Student: The target is an HNH endonuclease signature motif containing protein from Enterobacteriaceae.

Target sequence: MVAMKTDGIEEKELQPNIPDETTVPGKRKGSKTTVETRPDQASFAEAVRNNCYDQCVITGSRLRQRTEAAHLMEHRNGGVDHYTNGLLLRHDIHDLFDANMIAIHPVTLEVNILAEALAVDHDLAAYQGEFIKPLRKPINTDFLKHRRQVFQHRNQT

Starting minibinder sequence: QELSEEQLRRAIARLRARLERIAEKGGAAAENSRRNLEELPSADNPESRRRLPPFLQDEIEEIAREQ

Predicted complex (target, then binder):
């Protein structure tokens, strides 16, 4: 089933990437100037999905229609389109993350939710104080700092 | 504002203890905590914190201010 799930090439490129490096972008795959094409030729969204094992790092949802790659630091604030600046989030969680109602602690990777949000949406209690789901490679946790600072300011009020 | 050496020392000790507990749990947070534990300075030398990545420096100082 593996090869058949690759509606593009990304899963294939990711899976064999460790040992088999011959399939790379450049010209036609397999071209000689395989400068080592980088797995980062996958879009930001697909690189983030791969790094998060295709699940929301907060809720664990694996339904692709319901999840999307979120930037940790937005481009306008200096963020980049690289998987180290991304986490996969269920759409509703992503909305709350962008609204600074949920934050991920840059040192501990703990999920924290605004007290006011927990009081109104009790389903969020399942995630409060939990840690994000596994990652394939580390993210750059400096990208979490700005949102955490904004979250903390809101939590004071 | 200016943090005393004692505030910083306590903050480093508290952060270390917290990261040690997280490192026992497994998963991405445990791996991340173990990496951060390797970088934390001794509580007896809080000025070493200035060589740390910004997010660790900020966390130590945040903890120190909460006291």
């Amino acid at each position: 089933m593996v090869a058949m799930k690759t509606d593009g090439i990304e899963e294939k490129e990711l899976q064999p990437n460790i040992p088999d490096e011959t399939t790379v972008p450049g010209k036609r795959k397999g071209s000689k100037t395989t400068v080592e094409t980088r797995p980062d030729q996958a879009s930001f969204a697909e690189a983030v999905r791969n790094n998060c094992y295709d699940q929301c790092v907060i809720t664990g949802s694996r339904l692709r229609q319901r999840t999307e790659a979120a930037h940790l630091m937005e481009h306008r604030n200096g963020g980049v389109d690289h998987y180290t600046n991304g986490l996969l989030l269920r759409h509703d969680i992503h909305d709350l993350f962008d609204a600074n109602m949920i934050a991920i602690h840059p040192v501990t990777l703990e999920v924290n939710i605004l007290a006011e949000a927990l009081a109104v949406d009790h389903d969020l209690a399942a995630y409060q104080g939990e840690f994000i789901k596994p990652l394939r490679k580390p993210i750059n946790t400096d990208f979490l700092k700005h949102r955490r600072q904004v979250f903390q300011h809101r939590n004071q009020t | 504002q200016e943090l005393s050496e004692e505030q910083l020392r306590r903050a480093i000790a508290r952060l270390r203890a917290r990261l040690e507990r997280i490192a026992e749990k497994g998963g991405a947070a445990a791996e991340n905590s173990r990496r951060n534990l390797e970088e934390l300075p001794s509580a007896d030398n809080p000025e070493s914190r200035r060589r740390l990545p910004p997010f660790l420096q900020d966390e130590i100082e945040e903890i120190a201010r909460e006291q």

All structures and binding effects here are computed predictions, not measurements.

Does L56N make the binder a weaker or stronger partner?

Tutor: Much weaker, by prediction, so the starting sequence remains the working design. L56, in the binder's fourth helix, rests against target V107, and the mutant has no reliable binding pose. A polar amide is probably a poor substitute for leucine beside that nonpolar valine.

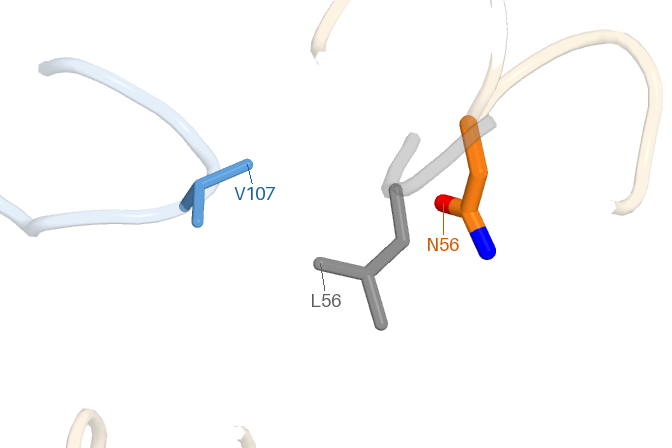
L56N by target V107, overlaid on the earlier pose, with the old side chain gray, the new orange and the target blue. Each close-up shows one of several predicted models, with close polar atoms joined by dashes; a bond that most other predictions lack is treated as absent in the text.

Student: Can I make R35P and F55A together without losing binding?

Tutor: No, predicted binding drops sharply, and neither is kept. Binder R35 in helix 2 touches target P138, while F55 in helix 4 meets target P106, V107 and D142. The mutant cannot be placed with confidence. Proline may disrupt helix 2, but the two effects cannot be separated.

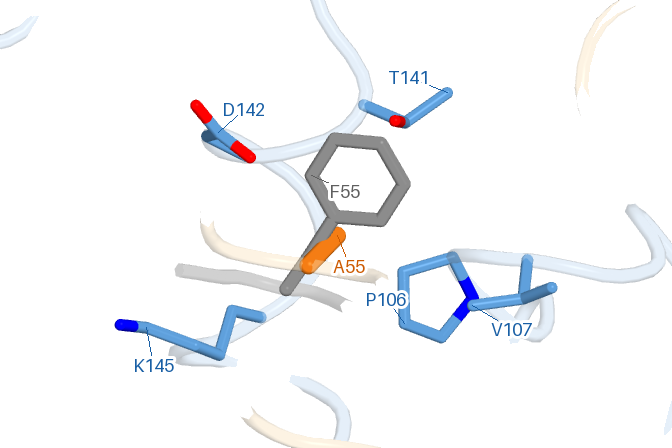
F55A with target P106, V107, T141, D142 and K145.

Student: Would K25P compromise the binder's hold?

Tutor: Yes, severely in the model, so K25 stays. This helix 1 lysine lies against target F131, and with proline no dependable pose emerges. Proline lacks the backbone hydrogen that helices use for bonding, so the damage may extend to the fold.

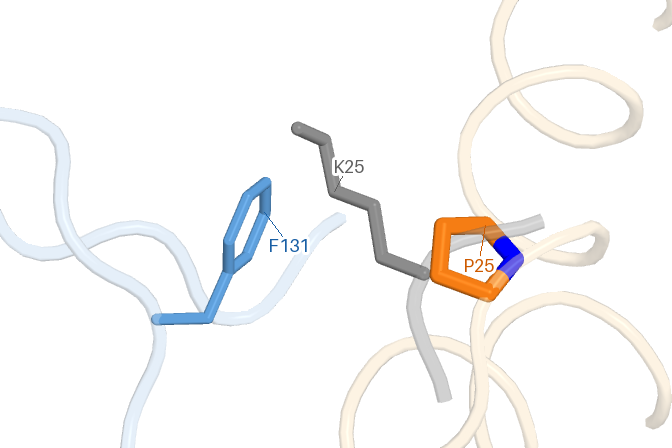
K25P beside target F131.

Student: Is F55S on its own favourable?

Tutor: Yes, the predicted gain is large, and this becomes the working design. Phenylalanine lies against target P106, V107 and D142. Serine instead makes hydrogen bonds to D142, including one involving backbone, and touches target K145. A polar residue seems to suit this charged edge of the site.

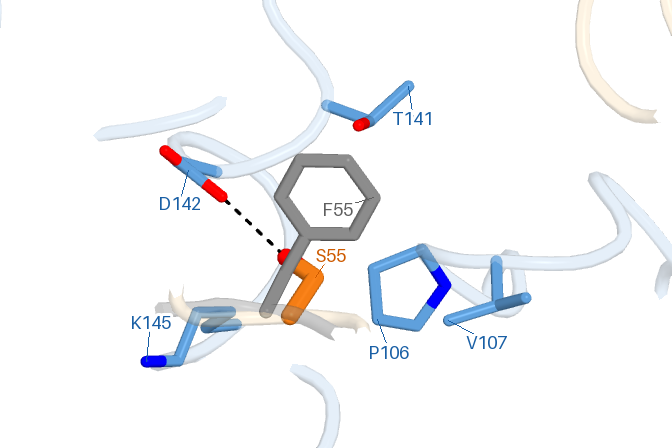
F55S with target P106, V107, T141, D142 and K145.

Student: Is the E31D mutant a weaker or stronger partner?

Tutor: Apparently neither; predicted binding is about the same, and the edit is not carried forward. Neither acid makes a lasting target contact from this helix 2 position, which may be why shortening it matters little.

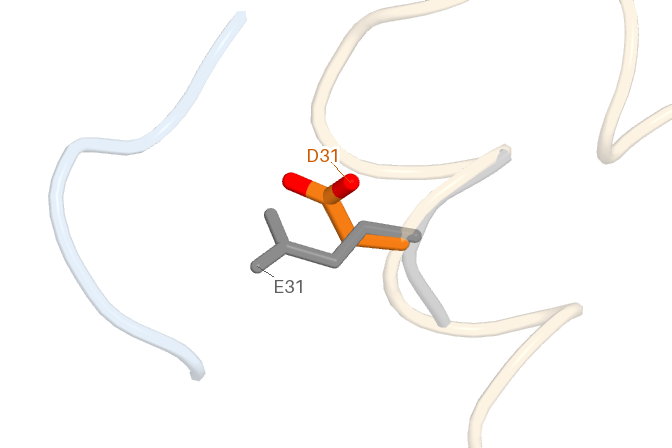
E31D, with no target residue close enough to draw.

Student: Can I make A29G without losing binding?

Tutor: No, binding is expected to fall steeply, so alanine stays. From helix 2, A29 nestles against target F131, whereas glycine only grazes F131 and T108. Binder R18, K25 and A28 also lose their packing against target T108, F131 and L135, respectively. The methyl group probably both fills a small space and steadies the helix.

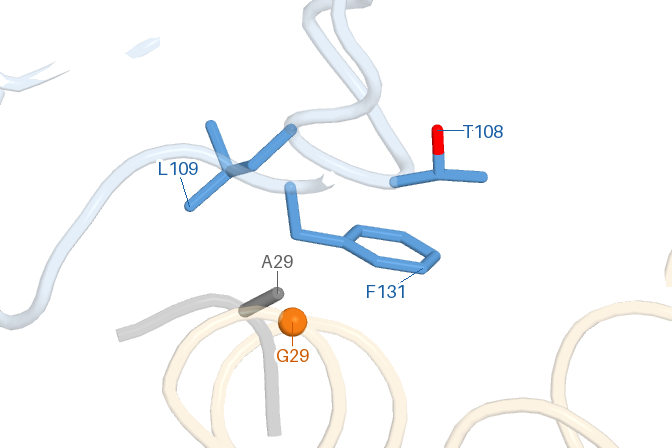
A29G with target T108, L109 and F131.

Student: Would P54D with S55K compromise the hold?

Tutor: Unlikely; the modelled hold tightens, and both join the working design. In helix 4, D54 replaces proline's contact with target D142 with a salt bridge to target K145. K55 trades serine's hydrogen bonds to D142 for a salt bridge, still touches K145, reaches target V107 and hydrogen-bonds to target T141. Matching charges may outweigh the losses: binder R18 releases target T108 and E110, and binder D58 its bridge to K145. Neither edit can take sole credit.

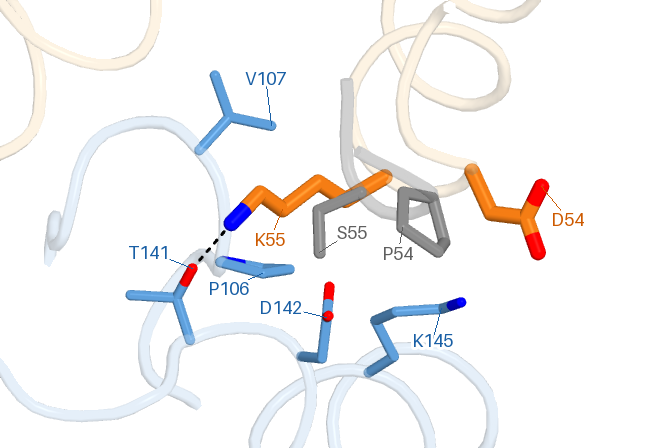
P54D and S55K with target V107, T141, D142 and K145.

Student: Are N36Q and E62R favourable together?

Tutor: No, they are predicted to weaken binding and are left out. Binder N36 in helix 2 hydrogen-bonds to the backbone of target V107, which the longer glutamine merely brushes. Binder E62 in helix 4 forms a salt bridge with target R148 and a hydrogen bond with Q152. Arginine loses both and may be repelled by R148.

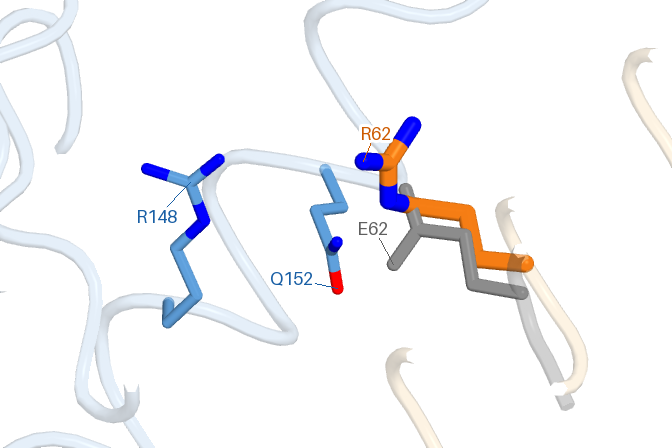
E62R with target R148 and Q152.

Student: Do I12V, E31D and P41Q make a weaker or stronger partner?

Tutor: Stronger, the prediction suggests, and all three enter the working design. Position 12 is in helix 1 and the others in helix 2, and none has a steady target contact before or after. Binder E59 gains contact with target V107, but the contacts do not otherwise explain the improvement.

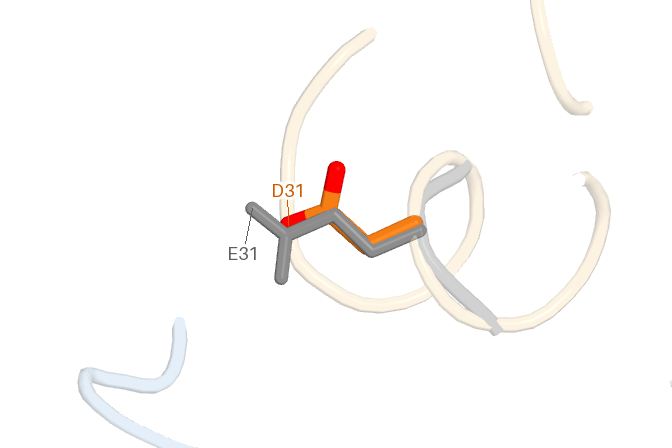
E31D, with no target residue near enough to show.

Student: Can I introduce L15K without losing binding?

Tutor: No, a large loss is predicted, so L15 stays. This helix 1 leucine only skims target V107, yet the mutant has no trustworthy pose. So slight a contact hardly explains that; perhaps a charge here disturbs the packing between the binder's helices.

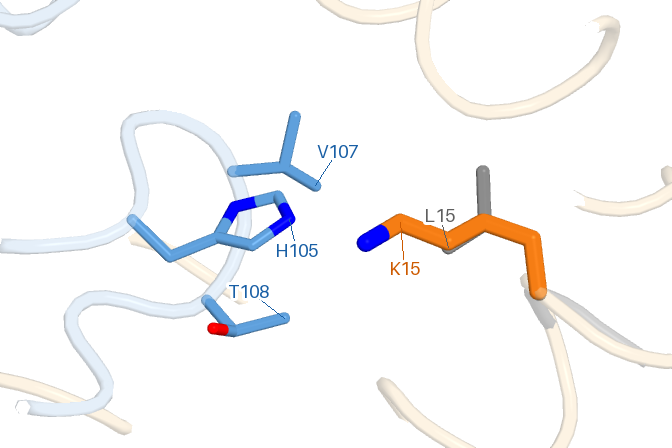
L15K overlaid on the earlier pose, with target H105, V107 and T108.

Student: Would N36Q with E59H compromise the hold?

Tutor: Yes, the computed hold is far weaker, and both are dropped. Histidine at 59, in helix 4, preserves glutamate's hydrogen bond to target H105 and its packing against H105 and V107. Binder K55 even gains contact with target P106. Q36 again misses the target V107 backbone bond, which makes it a suspect, though histidine may carry its own cost.

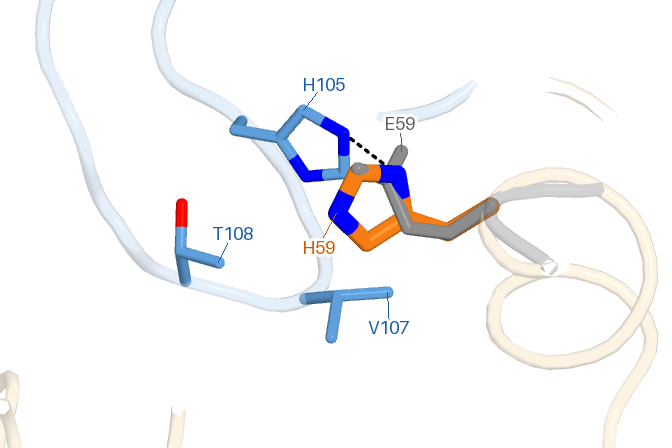
E59H with target H105, V107 and T108, the old binder overlaid on the new pose.

Student: Is the combination of L19F, I22L and E62D favourable?

Tutor: No, it is predicted to be highly unfavourable and is set aside. In helix 1, L19 grazes target V107 and T108, and I22 sits against target T108 and F131. The mutant finds no convincing pose. Reshaping those side chains could spoil the fit, and aspartate at 62 may fall short of target R148 and Q152, but no single cause is isolated.

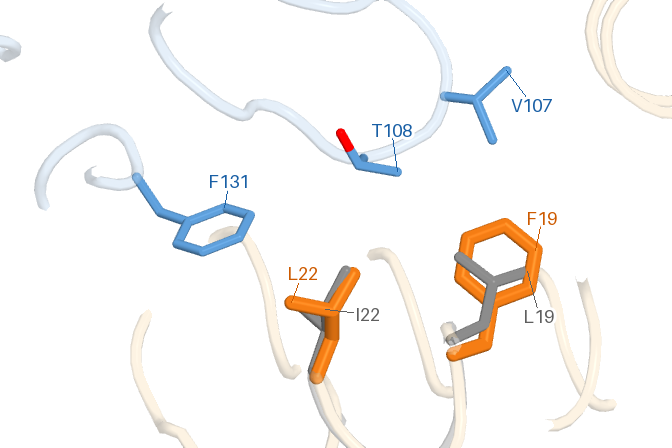
L19F and I22L with target V107, T108 and F131.

Student: Is the N36Y mutant a weaker or stronger partner?

Tutor: Far weaker in the prediction, so asparagine stays. Tyrosine leans on target V107 but loses the hydrogen bond to its backbone. Binder A28, R35 and E59 also lose contact with target I132, P138 and V107, respectively. This lone edit suggests that bulk cannot replace a well-placed amide.

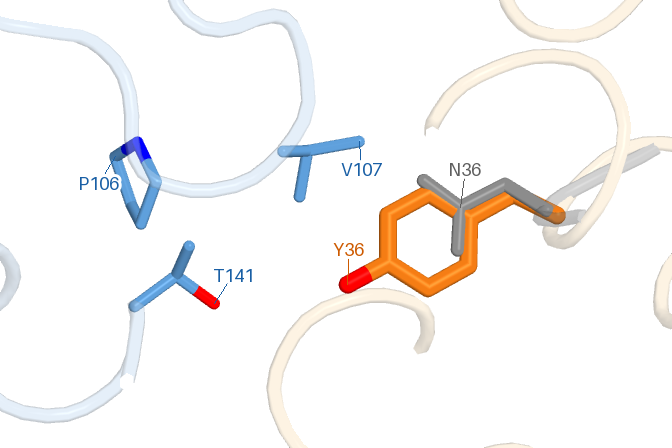
N36Y with target P106, V107 and T141, the old binder overlaid on the new pose.

Student: Can I combine A29G and N36V without losing binding?

Tutor: No, expected binding falls a long way, and neither is adopted. Glycine again scarcely reaches target F131, and valine's side chain cannot hydrogen-bond to the target V107 backbone. Binder K55 also leaves V107. Binder D58 regains its salt bridge to target K145, evidently too little to compensate.

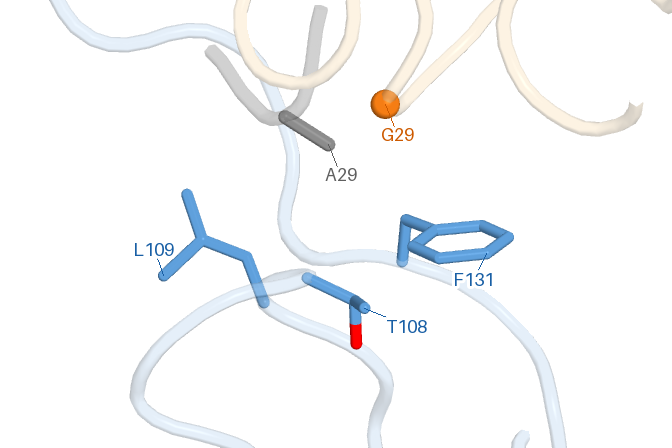
A29G beside target T108, L109 and F131.

Student: Would A29I compromise the hold?

Tutor: Yes, greatly, according to the model, so A29 remains. Alanine fits against target F131, while isoleucine yields no reliable pose. Since glycine also fares badly, the space seems suited to a methyl group and too tight for a large, branched side chain.

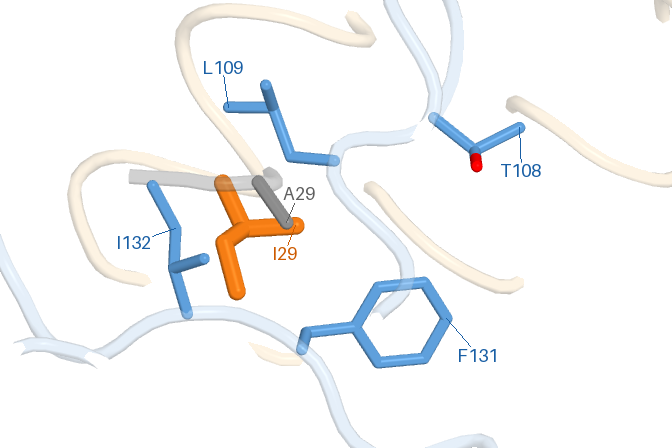
A29I overlaid on the earlier pose, with target T108, L109, F131 and I132.

Student: Is A28V a favourable edit?

Tutor: No, predicted binding weakens, and it is not kept. A28 in helix 2 touches target I132, P134 and L135. Valine retains these and adds target L109, so the contacts alone do not explain the loss. Its branching may crowd the site or suit the helix less well.

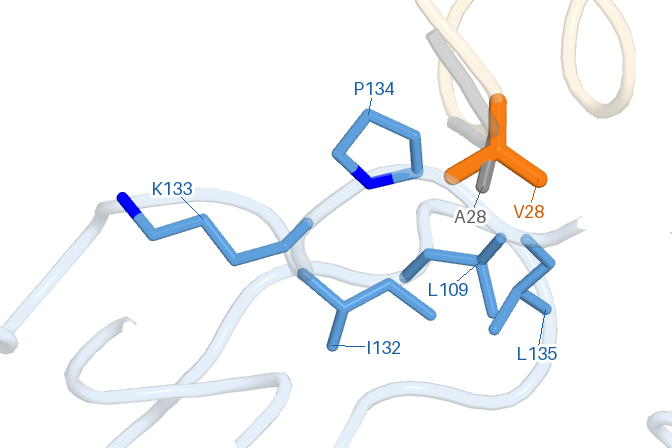
A28V with target L109, I132, P134 and L135.

Student: Do I22L, N32Q and E59A give a weaker or stronger partner?

Tutor: Weaker, by prediction, so the working design stands. Binder N32 in helix 2 hydrogen-bonds to the target V107 backbone and touches target L109; glutamine does neither. A59 keeps V107 but loses target H105, while L22 keeps target T108 and F131 and adds L109. Nearby contacts rearrange: binder A28 swaps target I132 and P134 for a backbone bond with L135, and binder A29 leaves F131. The lost hydrogen bonds plausibly outweigh the gains.

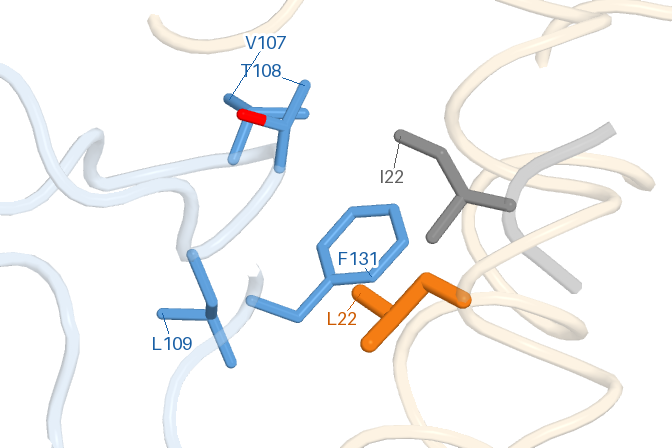
I22L with target V107, T108, L109 and F131.

Student: Can I make N36T and E62K without losing binding?

Tutor: No, binding is expected to drop, and both are left out. Threonine at 36 loses the bond to the target V107 backbone, perhaps for lack of reach. Lysine at 62 gives up the salt bridge to target R148 and hardly meets Q152, much as arginine does. Either edit could be responsible.

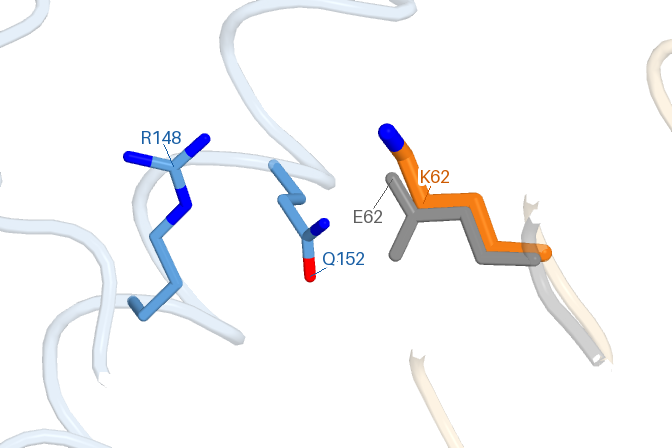
E62K with target R148 and Q152.

Student: Would N32R with K55L compromise the hold?

Tutor: Yes, the predicted hold is much looser, and neither is kept. R32 loses asparagine's bond to the target V107 backbone and its contact with target L109. L55 still touches V107 but cannot hydrogen-bond to target T141. The binder shifts, and its R35, L56 and E59 lose packing against target P138, V107 and H105, respectively. Those hydrogen bonds may help keep it aligned.

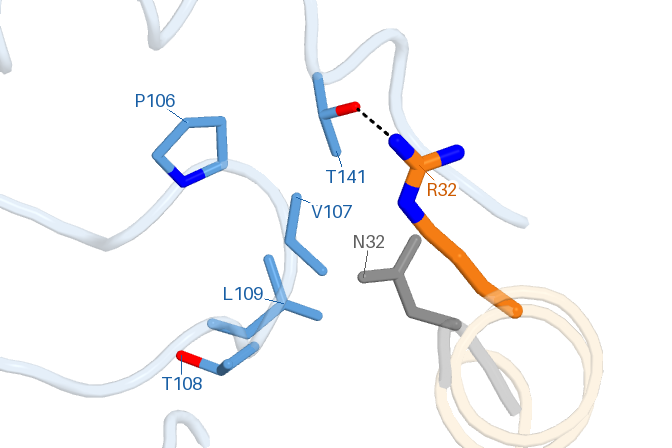
N32R with target V107, L109 and T141.

Student: Which design is best overall?

Tutor: The working design carrying I12V, E31D, P41Q, P54D and F55K, which is predicted to bind far better than the start and has a confidently modelled interface.

Final sequence: QELSEEQLRRAVARLRARLERIAEKGGAAADNSRRNLEELQSADNPESRRRLPDKLQDEIEEIAREQ

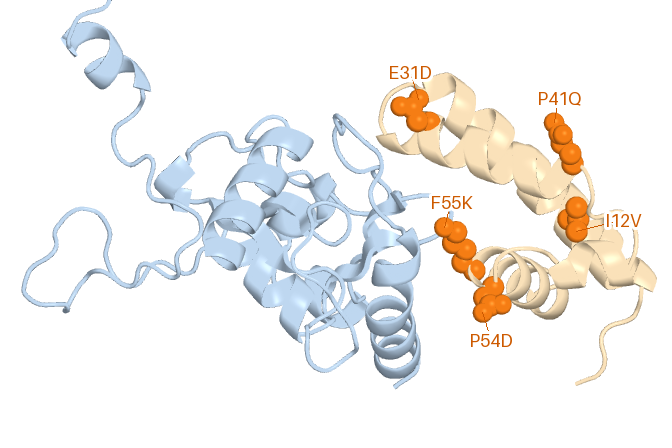
The final complex, with the target pale blue, the binder pale orange and side chains that differ from the start as orange spheres.

Student: What does this target want from a binder?

Tutor: The predictions favour close packing around target V107 and F131, supported by precise hydrogen bonds. Binder N32 and N36 both bond to the V107 backbone, and every mutant replacing either fares worse, though only N36Y isolates the effect. Binder L56 and E59 cover V107, with E59 also bonding to target H105. Binder I22, K25 and A29 meet F131, and alanine is the preferred size at both 29 and 28, which faces target I132, P134 and L135.

Around that centre, they favour polar and charged side chains. Position 55 does well with one that can hydrogen-bond: serine to target D142, or lysine to target T141. Binder D54 and K55 help as a pair, although their salt bridges do not persist in the final model. Binder E62 complements target R148 and Q152, binder R18 pairs with target E110, and binder R35 rests on target P138.

The predictions argue against proline at 25, glycine at 29, extra bulk at 28 or 29, and polar replacements for L15 or L56. Proline at 35 and a positive charge at 62 also look unwise, though both appear only alongside other edits.